User: My target is a glyoxalase from Bacillaceae, possibly a single domain of it: MDWQRKISHLMGQPIGVSFTNGQGASGILCDANGGQLYLMEYMYHSQFALKHYDYQMIQDINGFPPCHQNHHNHHHQQPLY

The starting design is an 80-residue minibinder: SREELKRILLRGMEIAAERNGGEINAETVYPGVDEELRRLYGENARMSREEYARLVQESFADPEFMRDMVAAVRAYRRAQ

Predicted starting complex, target first:
Amino acid sequence: MDWQRKISHLMGQPIGVSFTNGQGASGILCDANGGQLYLMEYMYHSQFALKHYDYQMIQDINGFPPCHQNHHNHHHQQPLY
Amino acid sequence: SREELKRILLRGMEIAAERNGGEINAETVYPGVDEELRRLYGENARMSREEYARLVQESFADPEFMRDMVAAVRAYRRAQ
């Protein structure tokens, strides 16, 4: 429902898209206008395709969670002495 | 140079957008890359399928390329 509010901060980012039929897709969010979301999908063997999806098909969009970053507190313990 | 090759890949995407009903995918973009290489470096310039695959892989891992690609895609849509 409020997934459209996420568009501005996800623009140009890798995202996952869930569809109302239970399927999904992932790719780079390239554009969202005219009631359509444009996703550059990347697959094995350097295959890629620009796809577009009607907003009505979309249940939600999400960025990928951050991987472990160096804000993980104790990761370089050795030189603390 | 790698930066020149990435620009050629973007040009191939632009060419694909102008042809093939506007479809942009690995298959429709490759002929445009081949044309741009020949335009820039002469009729004997070639990119093999393996070189193309490597260029695509490197480009899609490059944040600067991804930003430029996103901007280019949005420009193609606005031109319609």

How does it sit?

Expert: It lies across the target's strands, with binder Ile24 and Ala26 making backbone hydrogen bonds to target Leu50 and Phe48. Binder Met13, Val29, Val56 and Phe60 surround that phenylalanine. Helix 4 covers target Cys30, and its Arg74 and Arg77 form salt bridges with target Asp31. All structures and outcomes here are computed, not measured.

User: Take that as the reference. True or false: the binder substitutions p.Val56Met and p.Phe60Val strengthen binding.

Expert: False; predicted binding gets far weaker. In helix 3, Met56 trades target Ser46 for Tyr42, while Val60 loses the ring's contacts with target Met40 and Phe48. Valine probably leaves this hydrophobic patch underfilled.

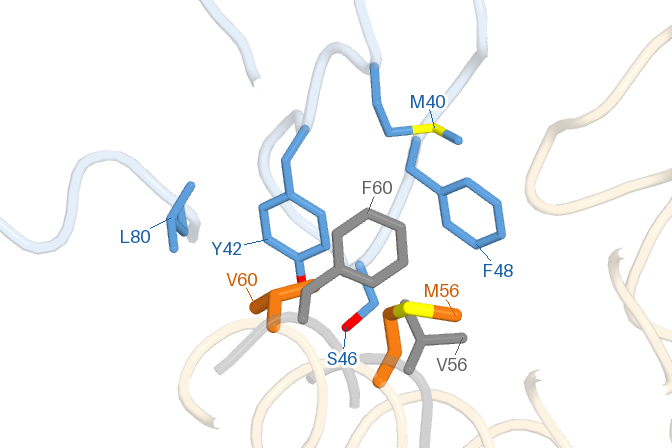
Substitutions p.Val56Met and p.Phe60Val near target Met40, Tyr42 and Phe48, with old side chains gray, new ones orange and target residues blue. These views use one predicted model apiece and draw its polar contacts as dashes; the discussion ignores those that don't recur across predictions.

User: Would p.Ile24Glu with p.Val70Ile make a stronger or weaker binder?

Expert: Far weaker, by prediction. Loop residue Ile24 normally rests against target Leu50, and Val70 against target Gly12 and Cys30. No reliable placement emerges for this design, so a cost from charge beside leucine, or from crowding, is only an inference.

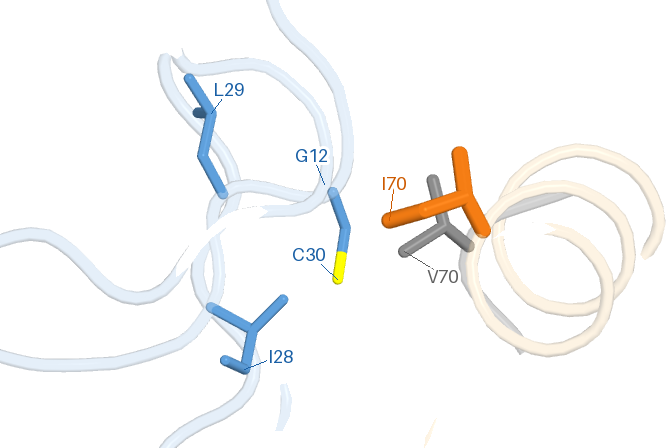
Substitution p.Val70Ile near target Gly12 and Cys30.

User: With p.Met69Ile and p.Val73Tyr, would binding suffer?

Expert: Yes, it is expected to suffer greatly. In helix 4, Ile69 only grazes target Met40, which methionine contacts. Tyr73 keeps target Cys30 and Leu50 and adds Asp31 and Tyr38, but binder Arg74 stops packing against Cys30 and Asp31. The ring may displace its neighbour.

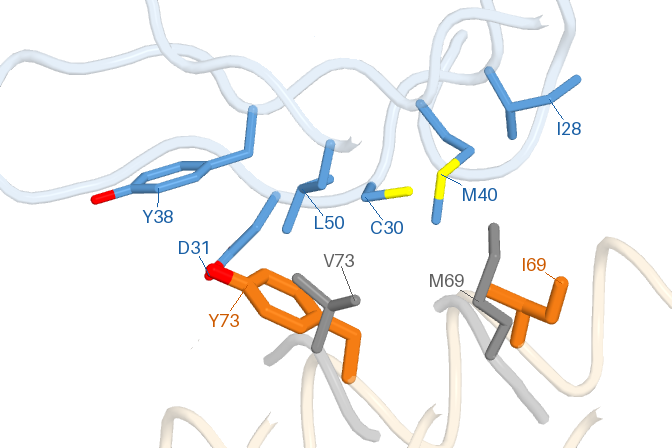
Substitutions p.Met69Ile and p.Val73Tyr near target Cys30, Tyr38 and Met40.

User: True or false: p.Val56Thr with p.Arg74Phe strengthens binding.

Expert: False; modelled binding falls sharply. The more polar Thr56 keeps target Phe48 but loses Ser46. Phe74 makes no lasting contact, giving up arginine's packing and its salt bridge to target Asp31. Either change could be responsible.

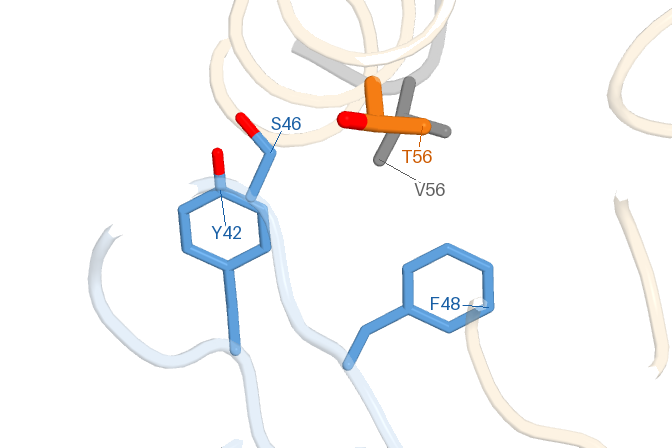
Substitution p.Val56Thr near target Ser46 and Phe48.

User: Stronger or weaker with p.Ala26Gly and p.Val70Ala?

Expert: Stronger, as predicted, and this becomes the reference. Gly26 in helix 2 sheds packing against target Gln47 and Phe48 but keeps its backbone bond. Ala70 keeps target Cys30 and leaves Gly12. Smaller residues may let the binder settle differently: its Tyr52, Ala53 and Phe60 now reach target Ser46, His45 and Ile28, respectively, although Ala53's hydrogen bond and Arg74's salt bridge disappear.

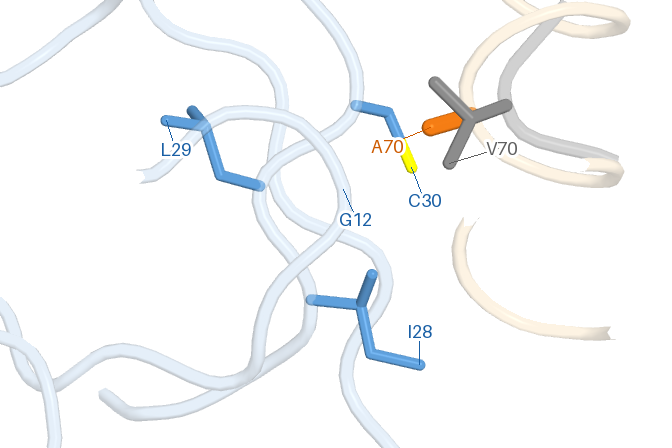
Substitution p.Val70Ala near target Gly12 and Cys30.

User: Would p.Glu27Lys with p.Arg77Phe hurt binding?

Expert: Yes, badly, according to the prediction, which leaves the binder's position uncertain. Glu27 in helix 2 has no stable contact, whereas Arg77 pairs with target Asp31 and hydrogen-bonds to Tyr38. Phenylalanine can do neither, though the charge reversal may also matter.

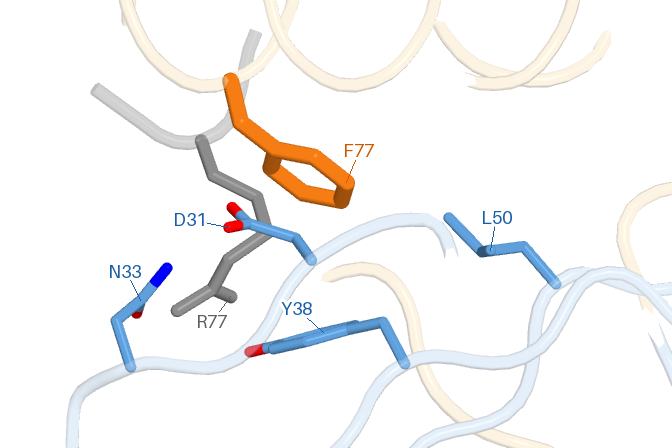
Substitution p.Arg77Phe near target Asp31 and Tyr38.

User: True or false: p.Ile24Glu with p.Val56His improves binding.

Expert: False; computed binding is much weaker, with no dependable arrangement of the complex. Ile24 ordinarily covers target Leu50, and Val56 meets target Tyr42, Ser46 and Phe48. Polar replacements probably suit these largely hydrophobic sites poorly.

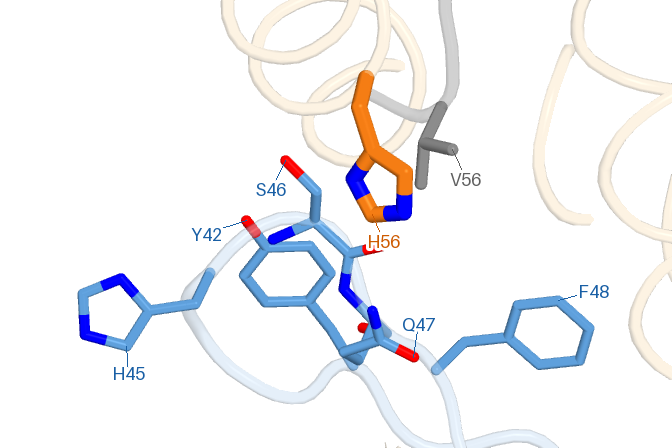
Substitution p.Val56His near target Tyr42, Ser46 and Phe48.

User: Would you call the design with p.Ala53Ser and p.Ala70Val stronger or weaker?

Expert: Weaker, in the prediction. Ser53 in helix 3 keeps target His45. Val70 regains target Gly12 and Arg74's salt bridge returns, but binder Phe60 loses target Ile28, Met66 loses target Pro14, and Arg74 loses its bond to target Cys30's backbone. This suggests alanine fits position 70 better, without isolating it.

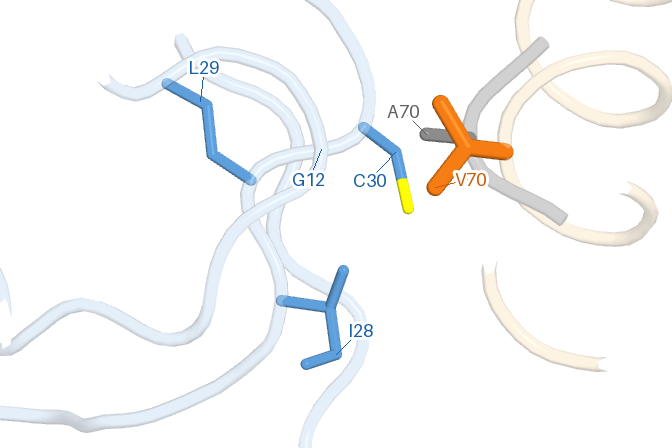
Substitution p.Ala70Val near target Gly12, Ile28 and Cys30.

User: If p.Asp34Asn and p.Met66Gln were made, would binding suffer?

Expert: No, predicted binding actually improves, and both join the reference. Position 34 in helix 2 has no persistent contact either way, and Gln66 in helix 4 lies against target Pro14 and Ile28, as methionine does. The contacts don't explain the gain.

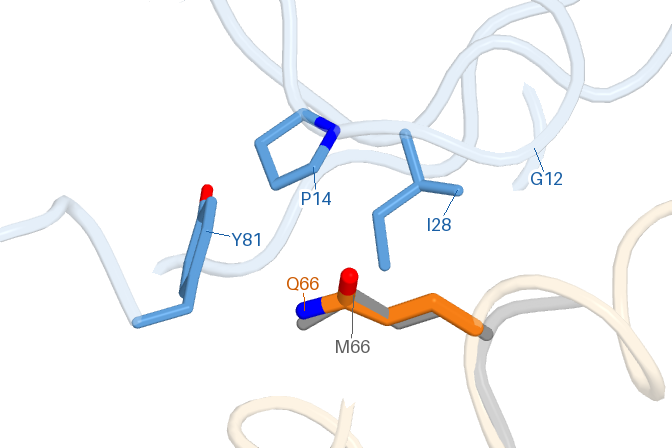
Substitution p.Met66Gln near target Pro14 and Ile28.

User: True or false: p.Gln57Asp with p.Phe60Asn strengthens binding.

Expert: False; it is expected to weaken. In helix 3, Asp57 turns a glancing contact with target Tyr42 into a hydrogen bond. Asn60, however, loses target Ile28, Met40 and Phe48, and the new bond probably cannot repay that hydrophobic burial.

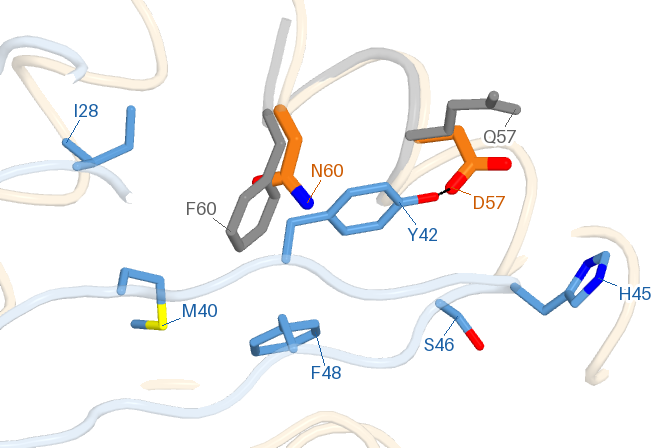
Substitutions p.Gln57Asp and p.Phe60Asn near target Met40, Tyr42 and Phe48.

User: Do p.Gln57Leu and p.Arg78Glu give a stronger or weaker binder?

Expert: Neither; modelled binding is comparable, so the reference stays. Leu57 settles against target Tyr42, while Glu78 in helix 4 loses arginine's salt bridge to target Asp31 and contact with Asn33. Binder Arg77 picks up a hydrogen bond to that asparagine, so gains and losses may cancel.

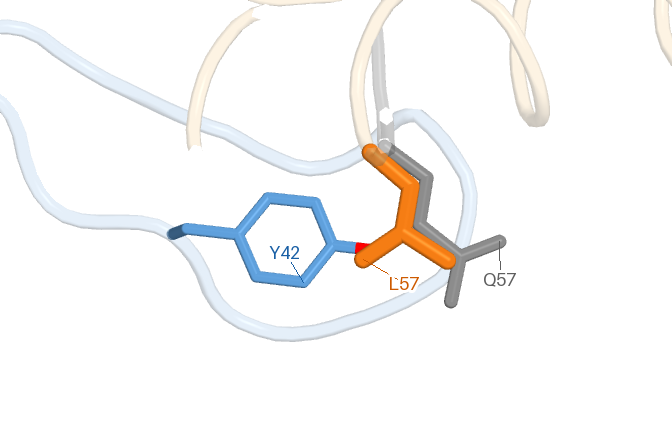
Substitution p.Gln57Leu near target Tyr42.

User: Would binding suffer with p.Ile24Gln and p.Gly26Asn?

Expert: Yes, a large loss is predicted. The backbone bonds to target Leu50 and Phe48 vanish, and both new residues bond to target His52 instead. The binder shifts, taking its Met13 and Val29 off target Phe48. Ile24 may help hold this segment in register.

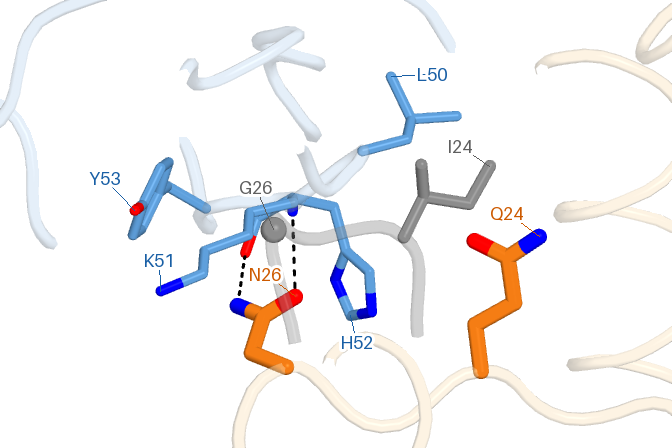
Substitutions p.Ile24Gln and p.Gly26Asn near target Leu50, Lys51 and His52, with the old binder overlaid on the new pose.

User: True or false: p.Ala53Met with p.Phe60Tyr improves binding.

Expert: False; computed binding gets weaker. Met53 keeps target His45 and adds Ser46. Tyr60 hydrogen-bonds to the backbone of target Met40 and Tyr42 but stops packing against Met40 and Phe48. Satisfying the hydroxyl may pull the ring from its seat.

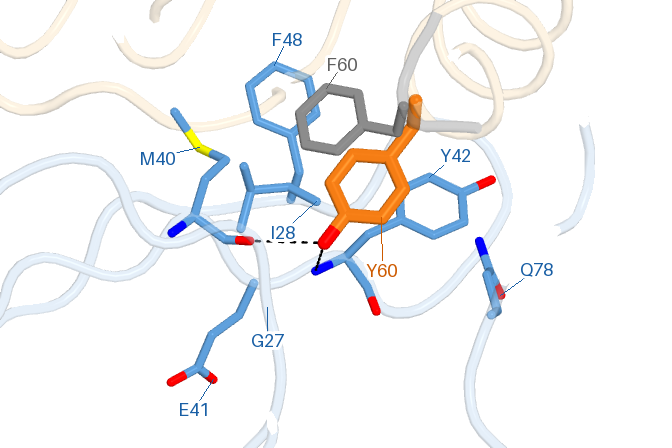
Substitution p.Phe60Tyr near target Met40, Tyr42 and Phe48.

User: Stronger or weaker with p.Ala53Glu and p.Gln57Phe?

Expert: Neither; predicted binding is similar, and the reference stands. Glu53 adds target Ser46 to its His45 contact, and Phe57 leans on target Tyr42, which glutamine only brushes. Extra contact here seems to bring little.

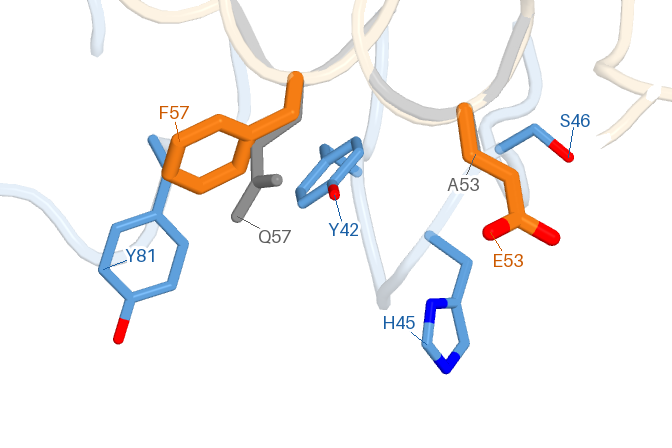
Substitutions p.Ala53Glu and p.Gln57Phe near target Tyr42, His45 and Ser46.

User: Would p.Met69Ala with p.Arg77Ile hurt binding?

Expert: No, it is expected to hold steady, though neither is kept. Ala69 loses target Ile28 and Met40, while binder Met13 reaches Met40, perhaps compensating. Ile77 still touches target Tyr38 without arginine's hydrogen bond or salt bridge, so those appear dispensable here.

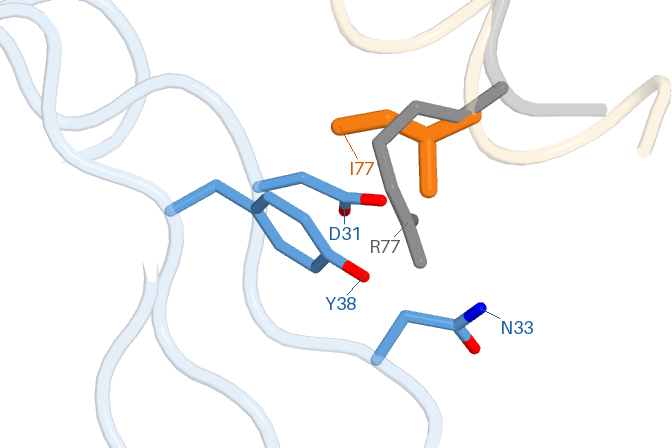
Substitution p.Arg77Ile near target Asp31 and Tyr38.

User: True or false: p.Gly26Asn with p.Val73Tyr strengthens binding.

Expert: False; modelled binding is essentially unchanged, and the reference stays. Asn26 keeps the backbone pairing and adds bonds to target Ser46 and Phe48. Tyr73 adds target Asp31 and Tyr38, but helix 3 loses some packing. Since both are tolerated here, their earlier losses may reflect the accompanying substitutions or a different reference.

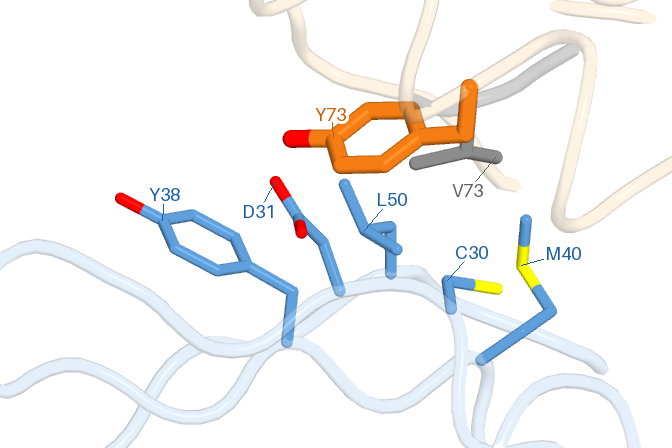
Substitution p.Val73Tyr near target Cys30, Asp31, Tyr38 and Leu50.

User: Which design is best overall?

Expert: The one carrying p.Ala26Gly, p.Asp34Asn, p.Met66Gln and p.Val70Ala. It is predicted to bind far better than the start, with a confidently modelled interface. The substitutions arrive in pairs, so none earns individual credit.

Its sequence is: SREELKRILLRGMEIAAERNGGEINGETVYPGVNEELRRLYGENARMSREEYARLVQESFADPEFQRDMAAAVRAYRRAQ

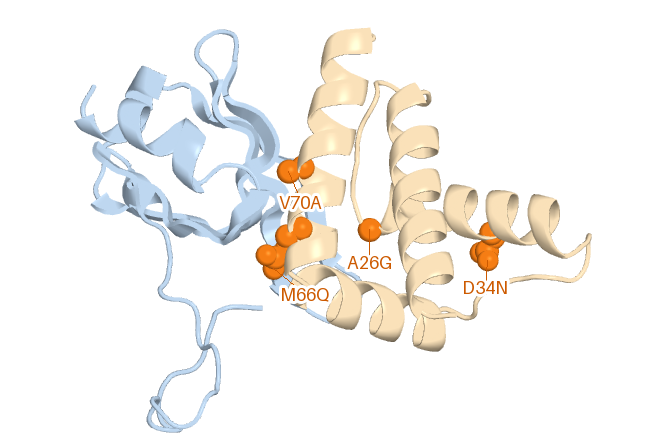
The final complex, with the target pale blue, the binder pale orange and side chains differing from the start as orange spheres.

User: What does this target want from a binder?

Expert: The predictions favor hydrophobic cover over target Ile28, Met40, Tyr42 and Phe48, supplied by binder Phe60 and Val56 with help from Met13 and Val29. They also favor Ile24 against target Leu50, with backbone pairing at binder positions 24 and 26. Every design replacing Ile24, Val56 or Phe60 fares worse, although always alongside another substitution.

In helix 4, they favor a small Ala70 against target Cys30 and accommodate Gln66 beside target Pro14. Arginines complement target Asp31, but individual salt bridges appear negotiable, and binder positions 53 and 57 accept varied side chains. The changes to avoid are polar residues at 24 or 56, more bulk at 70, and trading Phe60's packing for hydrogen bonds.